The target is a bacterial acyl-CoA thioester hydrolase.

Target sequence: MTALRDLPVPTRDRFPHRRPMPTRWQDNDHYGHVNNVVYYAWFDTTVNGYLLDHAGVDTRELAAVGLVVETGCRYLHPVSFPQHLEIGLGVERLGDTSITYRLAVFADGRDEAVALGRFTHVYVEQSSGRPAPVPTVVRNTVTPLLLG

Starting minibinder: GEPYLRFLMPRPDGEGPEEETEEEKEEKKEVVKKVGAQQYLDAAMFTLEQIARVSKEWAIKSLEYALSFVEPEERERLKKEGLRRLQ

Modelled complex:
């Protein structure tokens, strides 16, 4: 799997799903840009929002749930309130017990991503924390997001 | 000019990348220095808090690993803060 820093900068059309993401006043740091911590919340919201919106079940209630074991962000160009963003979402790898998502941040007026993200869920039984297969409903839900 | 931050936790399923190389670890220490130790901790906490809902022990081990990339003089302070936030 290619490291984020080695990937070419993608355009908006490379992502099968995009989620509108408003910036918030309180997200700007004292340098006038969105704090880099906020990007991870955007990724988490986009992944889980897609699952909740499209699975037809509340994925938080399943016997097996995804836990984040890897996340990363390559910051290319800063953003700030009051910009309107889209968070692009795709699946880099759909494994037996894990899903690796690729994300990108797009600002208005730019086709090229201003940040790239990687976000890996590993599925575990909620009761034990032991590895579990990706639930079929989740697998079916994310299959349309597989990147090319 | 662009920071790259990666948070890697032990995987319960055995899949995933091998441990980071010495060269990758050194590069990460330099990136963490540029980003700032507090911002690095704050970014890690989104992941660590999710892990803590299933296993606090796993989250604490992951916190300790993440902080190994922070300058030594800041580690104890940030560990106390991280542990408080994982309650």
């Amino acid at each position: 799997m290619t490291a984020l820093r080695d990937l070419p900068v993608p355009t908006r059309d490379r992502f099968p799903h995009r989620r509108p993401m408003p910036t918030r006043w309180q997200d700007n740091d004292h340098y006038g840009h969105v704090n880099n911590v906020v990007y991870y919340a955007w990724f988490d919201t986009t992944v889980n929002g897609y699952l909740l919106d499209h699975a037809g079940v509340d994925t938080r209630e399943l016997a097996a749930v995804g836990l984040v074991v890897e996340t990363g962000c390559r910051y290319l160009h800063p953003v700030s309130f009051p910009q309107h963003l889209e968070i692009g979402l795709g699946v880099e790898r759909l494994g037996d017990t894990s899903i690796t998502y690729r994300l990108a941040v797009f600002a208005d007026g730019r086709d090229e991503a201003v940040a790239l993200g990687r976000f890996t869920h590993v599925y575990v039984e909620q009761s034990s924390g032991r590895p579990a297969p990706v639930p079929t409903v989740v697998r079916n839900t994310v299959t349309p997001l597989l990147l090319g | 000019g662009e920071p790259y931050l990666r948070f890697l936790m032990p995987r319960p399923d055995g899949e995933g990348p091998e441990e980071e190389t010495e060269e990758e670890k050194e590069e990460k220490k330099e990136v963490v220095k540029k980003v700032g130790a507090q911002q690095y901790l704050d970014a890690a906490m989104f992941t660590l808090e999710q892990i803590a809902r299933v296993s606090k022990e796993w989250a604490i081990k992951s916190l300790e690993y993440a902080l190994s990339f922070v300058e030594p003089e800041e580690r104890e302070r940030l560990k106390k803060e991280g542990l408080r936030r994982l309650q």

All structures and effects on binding below were computed, and none has been tested experimentally.

## Trial 1: L5Y and E15D

When L5Y and E15D went into the binder, predicted affinity held about level. Binder D15 made new hydrogen bonds around target D96, T97 and S98, but sat near the like charge of D96. Y5 lay against target Y40 without L5's backbone hydrogen bonds to target Y40 and C73. Gains and losses may have cancelled, and the starting design remained the baseline.

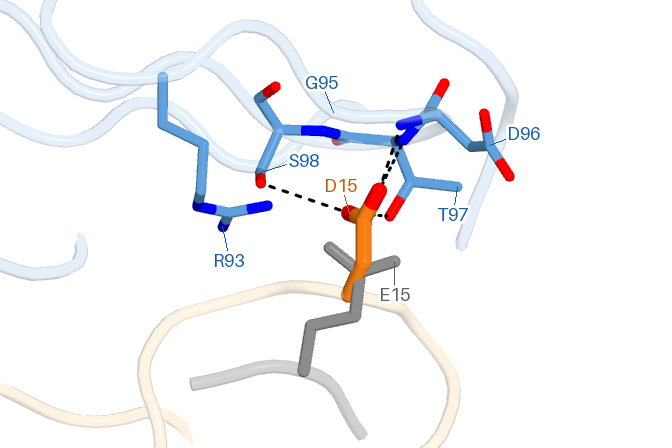
E15D near target D96, T97 and S98, with the old side chain gray, the new one orange and target residues blue. Only one of the repeated predictions is pictured each time, with dashes for its possible hydrogen bonds; the discussion ignores those that don't recur across predictions.

## Trial 2: V35I and F46L

Our calculations indicated that V35I with F46L favored complex formation. In the binder's first helix, V35 had only grazed target N36, whereas I35 reached target V37. In the second helix, L46 kept F46's contact with target A41, and binder W58 picked up target V124. Better hydrophobic packing was a plausible cause, though neither mutation was tested alone. Both entered the baseline.

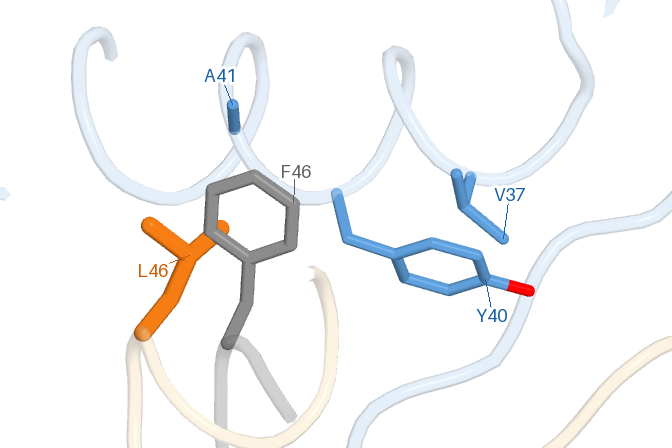
F46L beside target V37, Y40 and A41.

## Trial 3: R6H and F7K

The thing to know about R6H with F7K is that the pair greatly weakened the predicted interaction. On the binder's strand, R6 had formed a salt bridge with target E70, while F7 lay against target Y40 and paired backbones with target T71. The variant could not be placed reliably, perhaps because it gave up both a charge pair and aromatic packing.

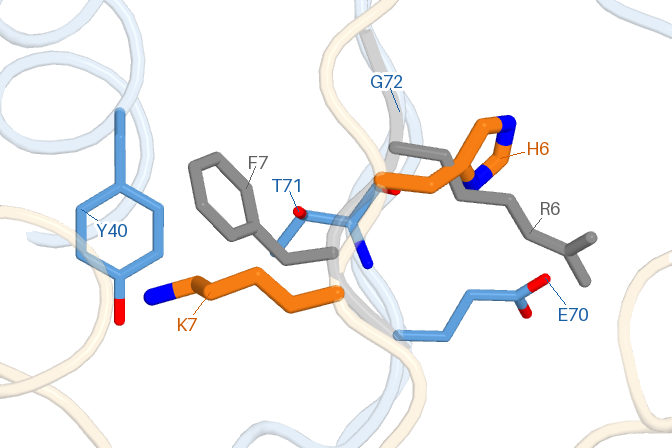
R6H and F7K with target Y40, E70, T71 and G72.

## Trial 4: Q39I and V54R

Once the binder acquired Q39I and V54R, the complex was predicted to be far less stable. In the second helix, Q39 had hydrogen-bonded to target N35, and V54 had nestled against target L67, V124 and G129. No dependable arrangement emerged. Isoleucine's side chain cannot hydrogen-bond, and a long, charged arginine probably suited that greasy patch poorly.

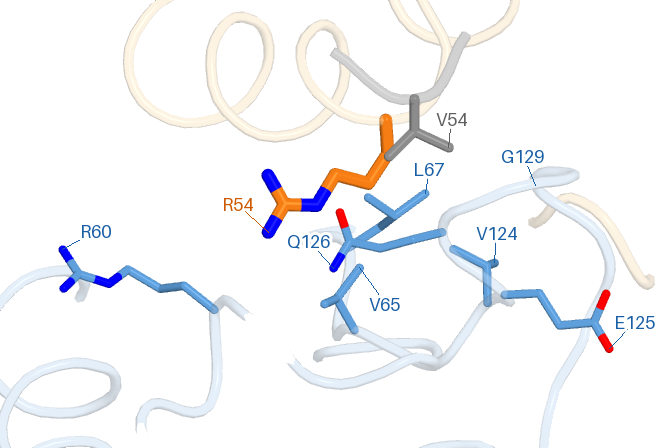
V54R among target L67, V124 and G129.

## Trial 5: A43T and W58Q

Modelled binding strength for the A43T, W58Q variant seemed lower than for the baseline. Binder T43 kept its contact with target V37 and added target Y40. In the third helix, however, W58 had covered target L67, V69 and V124, and glutamine made no lasting contact. Losing that broad hydrophobic ring was the likelier cause.

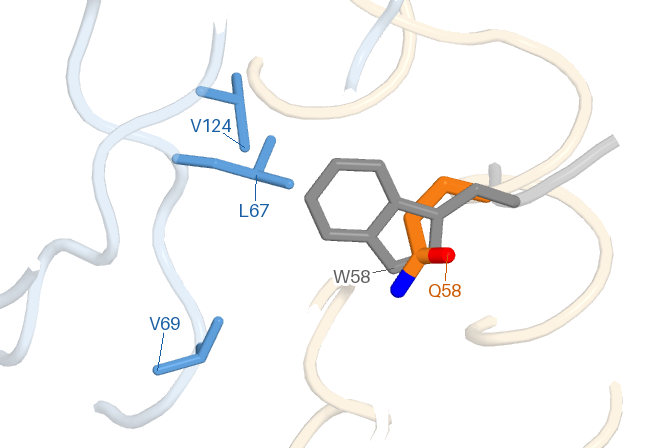
W58Q facing target L67, V69 and V124.

## Trial 6: P3I and Y40S

Bottom line on P3I with Y40S: poorer predicted binding. Binder I3 preserved the backbone hydrogen bond to target Y75 and rested against that residue. The binder's own Y40 had only brushed target V37, and serine held no contact. Binder Y4, F7 and I35 also lost some packing, so the cost may have been indirect.

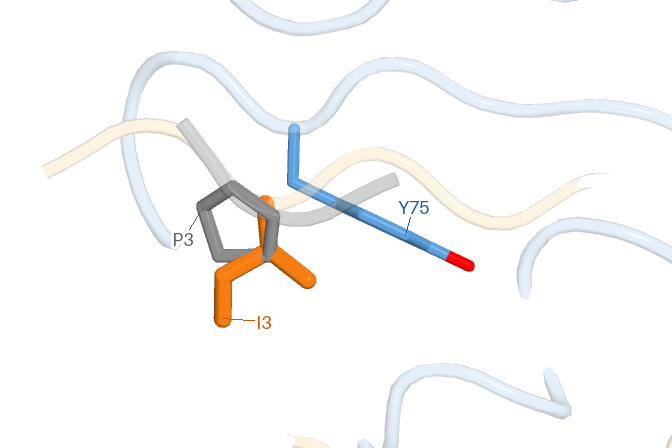
P3I next to target Y75.

## Trial 7: L5R and Q39M

Putting L5R and Q39M into the binder made predicted affinity fall sharply. L5 had tied the binder's strand to target Y40 and C73 through backbone hydrogen bonds, while also leaning on that tyrosine. The variant had no trustworthy placement. A charge in leucine's place could have been responsible, as could the loss of Q39's hydrogen bond to target N35.

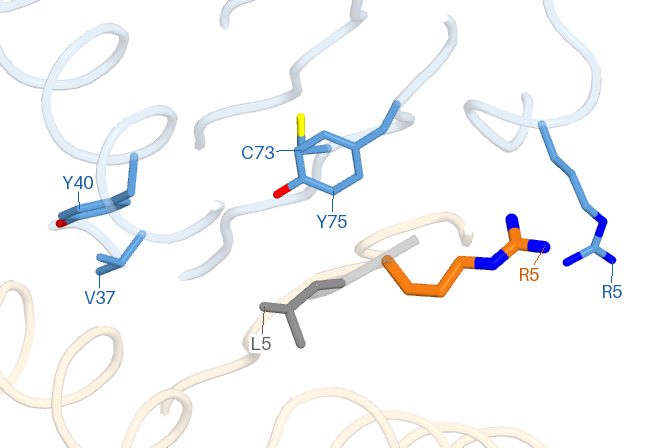
L5R with target V37, Y40, C73 and Y75.

## Trial 8: R6F and D13N

The calculations indicated that R6F with D13N disfavored complex formation. Binder F6 gave up the salt bridge to target E70 and merely skimmed the surface nearby. In the loop after the strand, N13 kept target P131 but lost D13's hydrogen bond to target T97 and its contact with target V122. Either mutation could have contributed.

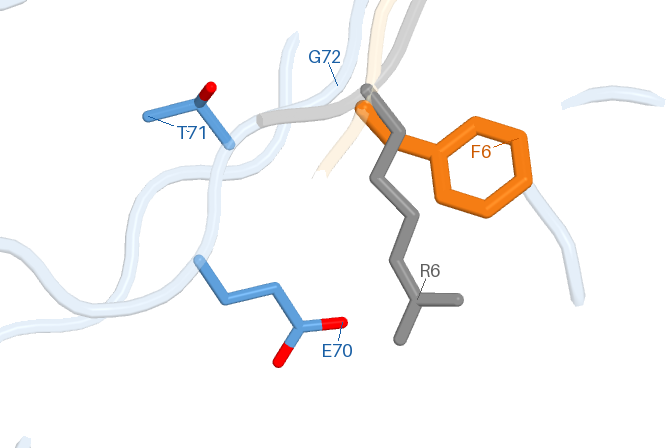
R6F alongside target E70, T71 and G72.

## Trial 9: P3K and D13N

The point about P3K with D13N is that it weakened the modelled interaction. Binder K3 retained backbone pairing with target Y75 and lay against it. N13 again lost target T97 and V122, and binder W58 slipped off target V124. A second setback involving D13N cast suspicion on it, without isolating it.

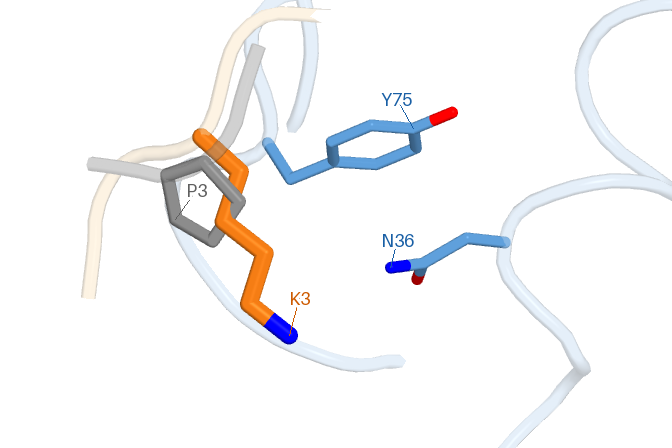
P3K near target N36 and Y75.

## Trial 10: E2D and Y4W

With E2D and Y4W in the binder, the complex was expected to be much less stable. E2 had formed a salt bridge with target R74, and Y4 had fitted against target L4, C73 and R74. The new contacts could not be established. Aspartate keeps the negative charge, so the bulkier tryptophan looked the more likely problem.

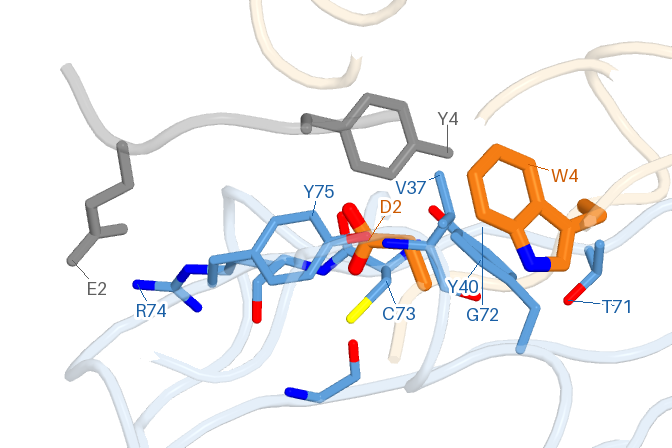
Y4W and E2D laid onto the earlier design's pose, with target Y40, C73, R74 and Y75.

## Trial 11: L8E and L46V

Computed binding for the L8E, L46V variant appeared weaker than for the baseline. Binder L8 had rested against target E70, and glutamate there put two negative charges side by side. The shorter V46 no longer reached target A41, and binder V54 lost target V124. Repulsion and reduced packing were both reasonable explanations.

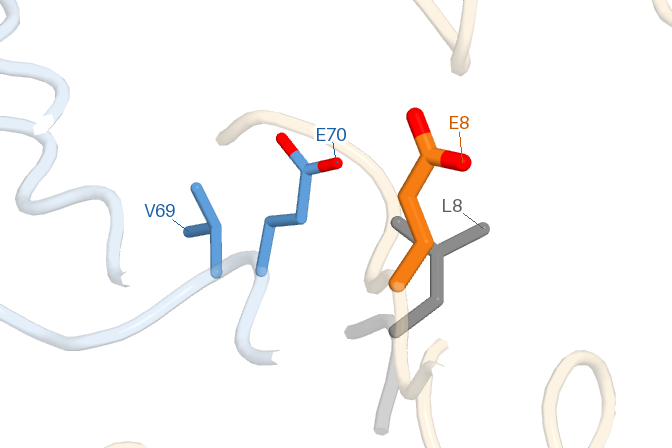
L8E beside target V69 and E70.

## Trial 12: R6F and M9F

The upshot of R6F with M9F: poorer binding in the prediction. Binder F9 preserved methionine's backbone hydrogen bond and packing with target V69. F6 settled against target G72, again without the bridge to target E70. That missing charge pair was the clearest suspect, although binder Y4, R11 and W58 also shed contacts.

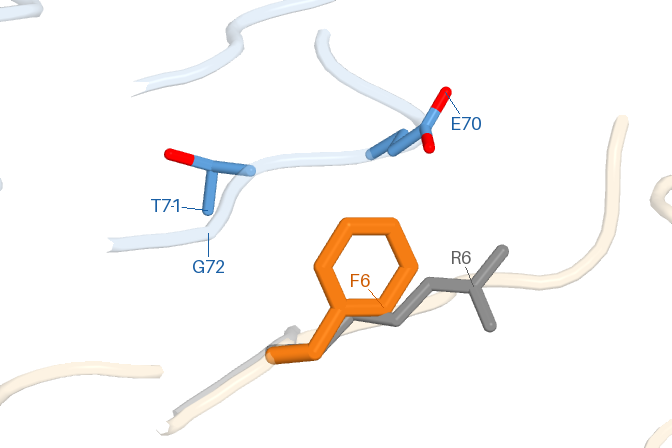
R6F with target E70, T71 and G72.

## Trial 13: R6S and P12G

When R6S and P12G were introduced, predicted affinity dropped steeply. No reliable bound structure was obtained. Serine could not replace R6's salt bridge to target E70, and glycine removed the proline ring that had sat against target V122 and P131. It may also have loosened the binder's loop.

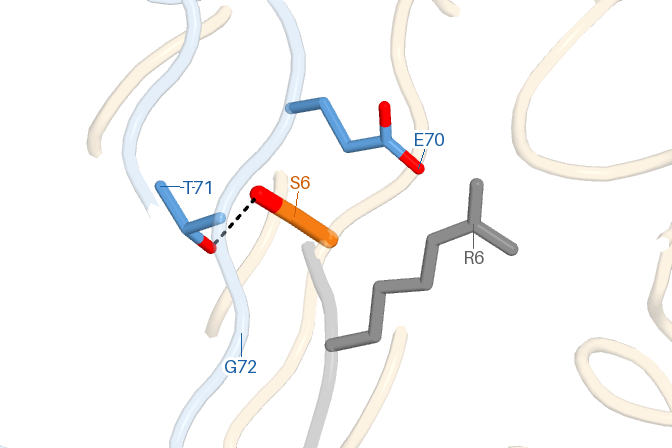
R6S opposite target E70, T71 and G72.

## Trial 14: Y4D and L5F

Our calculations indicated that Y4D with L5F strongly disfavored complex formation. These strand neighbors had together engaged target L4, Y40, C73 and R74, and the variant's position was left uncertain. Aspartate removed a broad aromatic surface at binder position 4, while phenylalanine may have disturbed the backbone pairing at position 5.

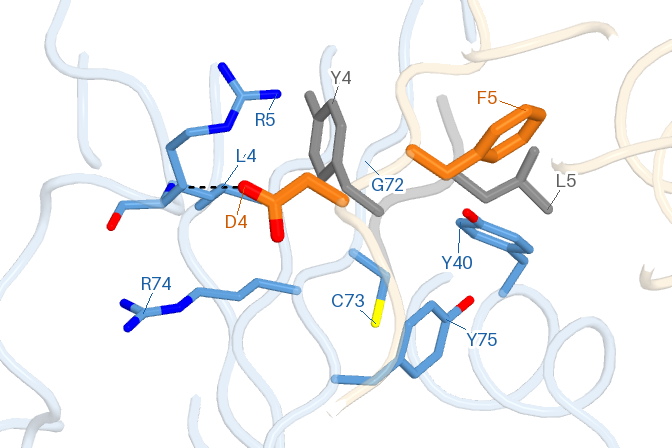
Y4D and L5F among target L4, Y40, C73 and R74.

## Trial 15: E2L and L5Y

What mattered about E2L with L5Y was that it severely weakened the predicted interaction. The binder found no convincing position, and leucine could not reproduce E2's salt bridge to target R74. L5Y had been tolerated in trial 1, which pointed toward E2L, but that was on a different baseline and E15D could have masked a cost.

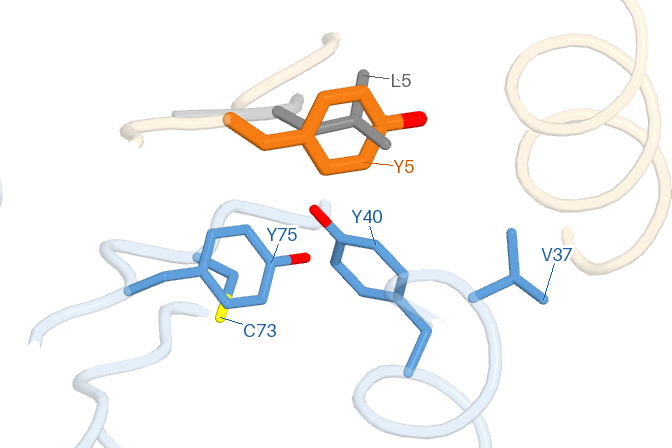
L5Y near target V37, Y40, C73 and Y75.

## Trial 16: R11G and Q39K

After the binder took on R11G and Q39K, the modelled complex was less stable. Loop residue R11 had lain across target V69 and V122, and glycine held neither. K39 only grazed target N35 and V37, without glutamine's hydrogen bond. Each mutation removed an interaction, so the cost may have been shared.

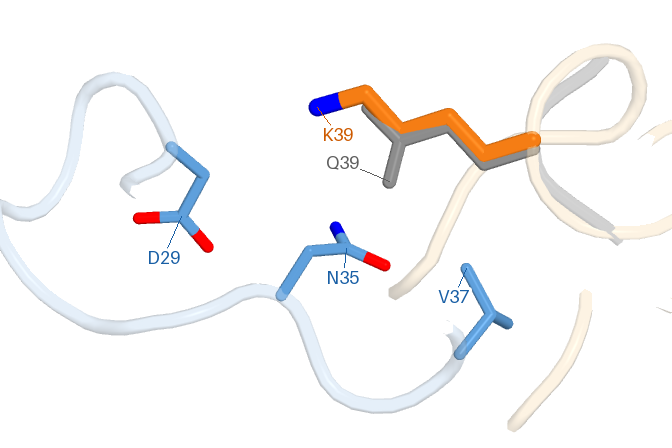
Q39K with target D29, N35 and V37.

## Trial 17: E2D and E22P

Predicted binding strength for the E2D, E22P variant came out far higher than for the baseline. Binder D2 kept the salt bridge to target R74 and the contact with target L76, while position 22 had no lasting target contact before or after. Binder P17 gained target V69, but R11 and W58 lost some packing.

These contacts did not explain so large a gain. Proline near the start of the first helix may have helped organize the preceding loop. Both mutations joined the baseline, and the result supported Y4W as the trouble in trial 10.

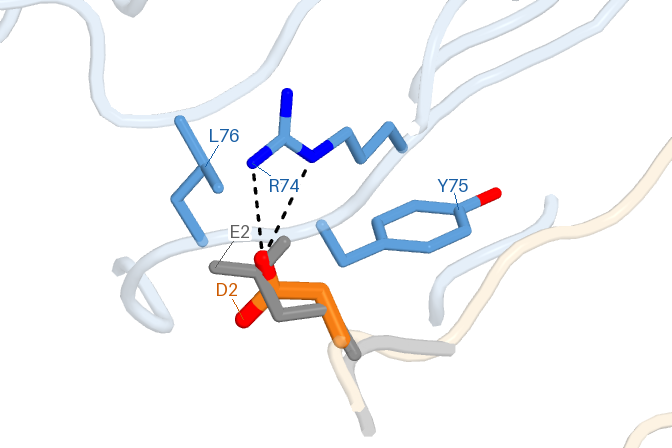
E2D beside target R74, Y75 and L76.

## Trial 18: P3Y and M9F

Bottom line on P3Y with M9F: improved predicted binding. Binder Y3 kept the backbone pairing and packing with target Y75, while F9 held target V69 and extended to target V68. Binder L8 gained contact with target E70, and W58 regained target V124.

Larger aromatic surfaces at both ends of the strand plausibly helped. M9F had also appeared in trial 12, where R6F may have outweighed any benefit. Both P3Y and M9F were carried forward.

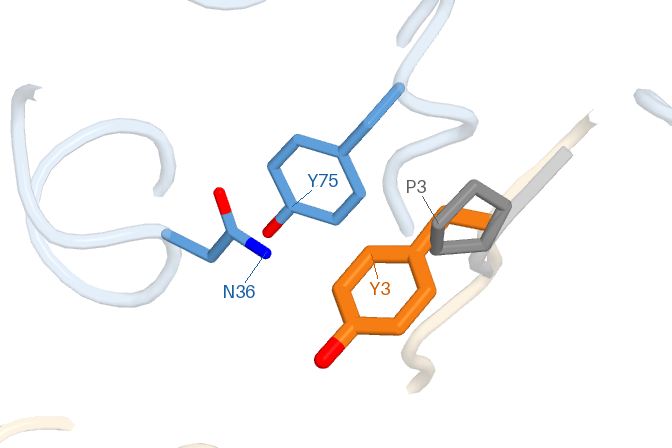
P3Y near target N36 and Y75.

## Trial 19: L8F and W58F

Adding L8F and W58F to the binder lowered its predicted affinity. F8 lost leucine's contact with target E70 and scarcely reached target V69. W58 had spanned target L67, V69, V122 and V124, but the smaller phenylalanine retained only L67. New contacts from the binder's loop apparently did not compensate, and the baseline stayed unchanged.

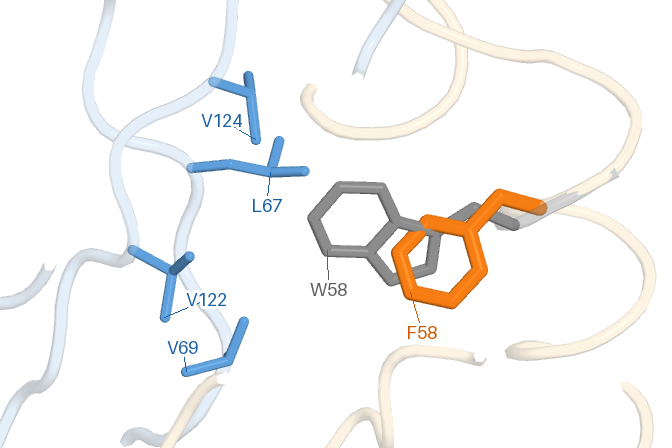
W58F facing target L67, V69, V122 and V124.

## The resulting design

The best design came from trial 18 and carried E2D, P3Y, M9F, E22P, V35I and F46L. It was predicted to bind far better than the starting design, with a confidently modelled interface.

Final sequence: GDYYLRFLFPRPDGEGPEEETPEEKEEKKEVVKKIGAQQYLDAAMLTLEQIARVSKEWAIKSLEYALSFVEPEERERLKKEGLRRLQ

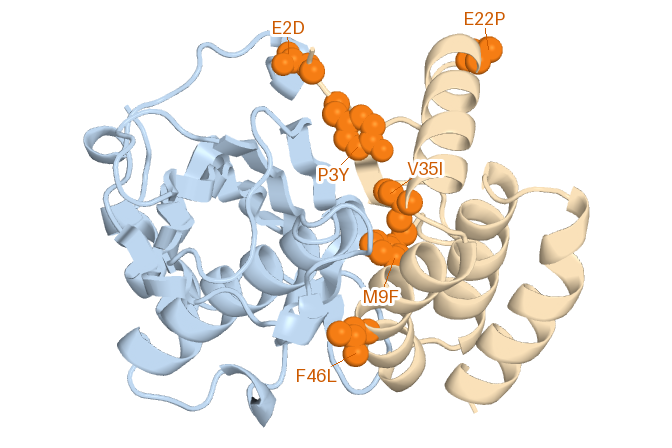
The whole final complex, with the target pale blue, the binder pale orange and side chains that differ from the start as orange spheres.

## What this target wants

The predictions favor a binder strand running along target residues 69 to 75, with backbone hydrogen bonds from binder positions 3, 5, 7 and 9. The preferred side chains are aromatic at 3, 7 and 9, tyrosine at 4, and leucine at 5 and 8. Charges should complement the target, with an acid at position 2 for target R74, arginine at 6 for target E70, and the unmutated E27 for target R5.

Around the strand, the predictions favor hydrophobic cover. Binder W58 and V54 serve the patch around target L67, V69 and V124, while binder I35 and A43 meet target V37. The best design also keeps Q39 and the loop residues R11, P12 and D13, and has proline at 22.

Because mutations came in pairs, single-position preferences remain inferences. With that caveat, the predictions argue against replacing binder R6, Y4 or Q39, shrinking W58, or putting glycine at 11 or 12. They also disfavor an acid at position 8 beside target E70, and positive charges at the hydrophobic positions 5, 7 and 54.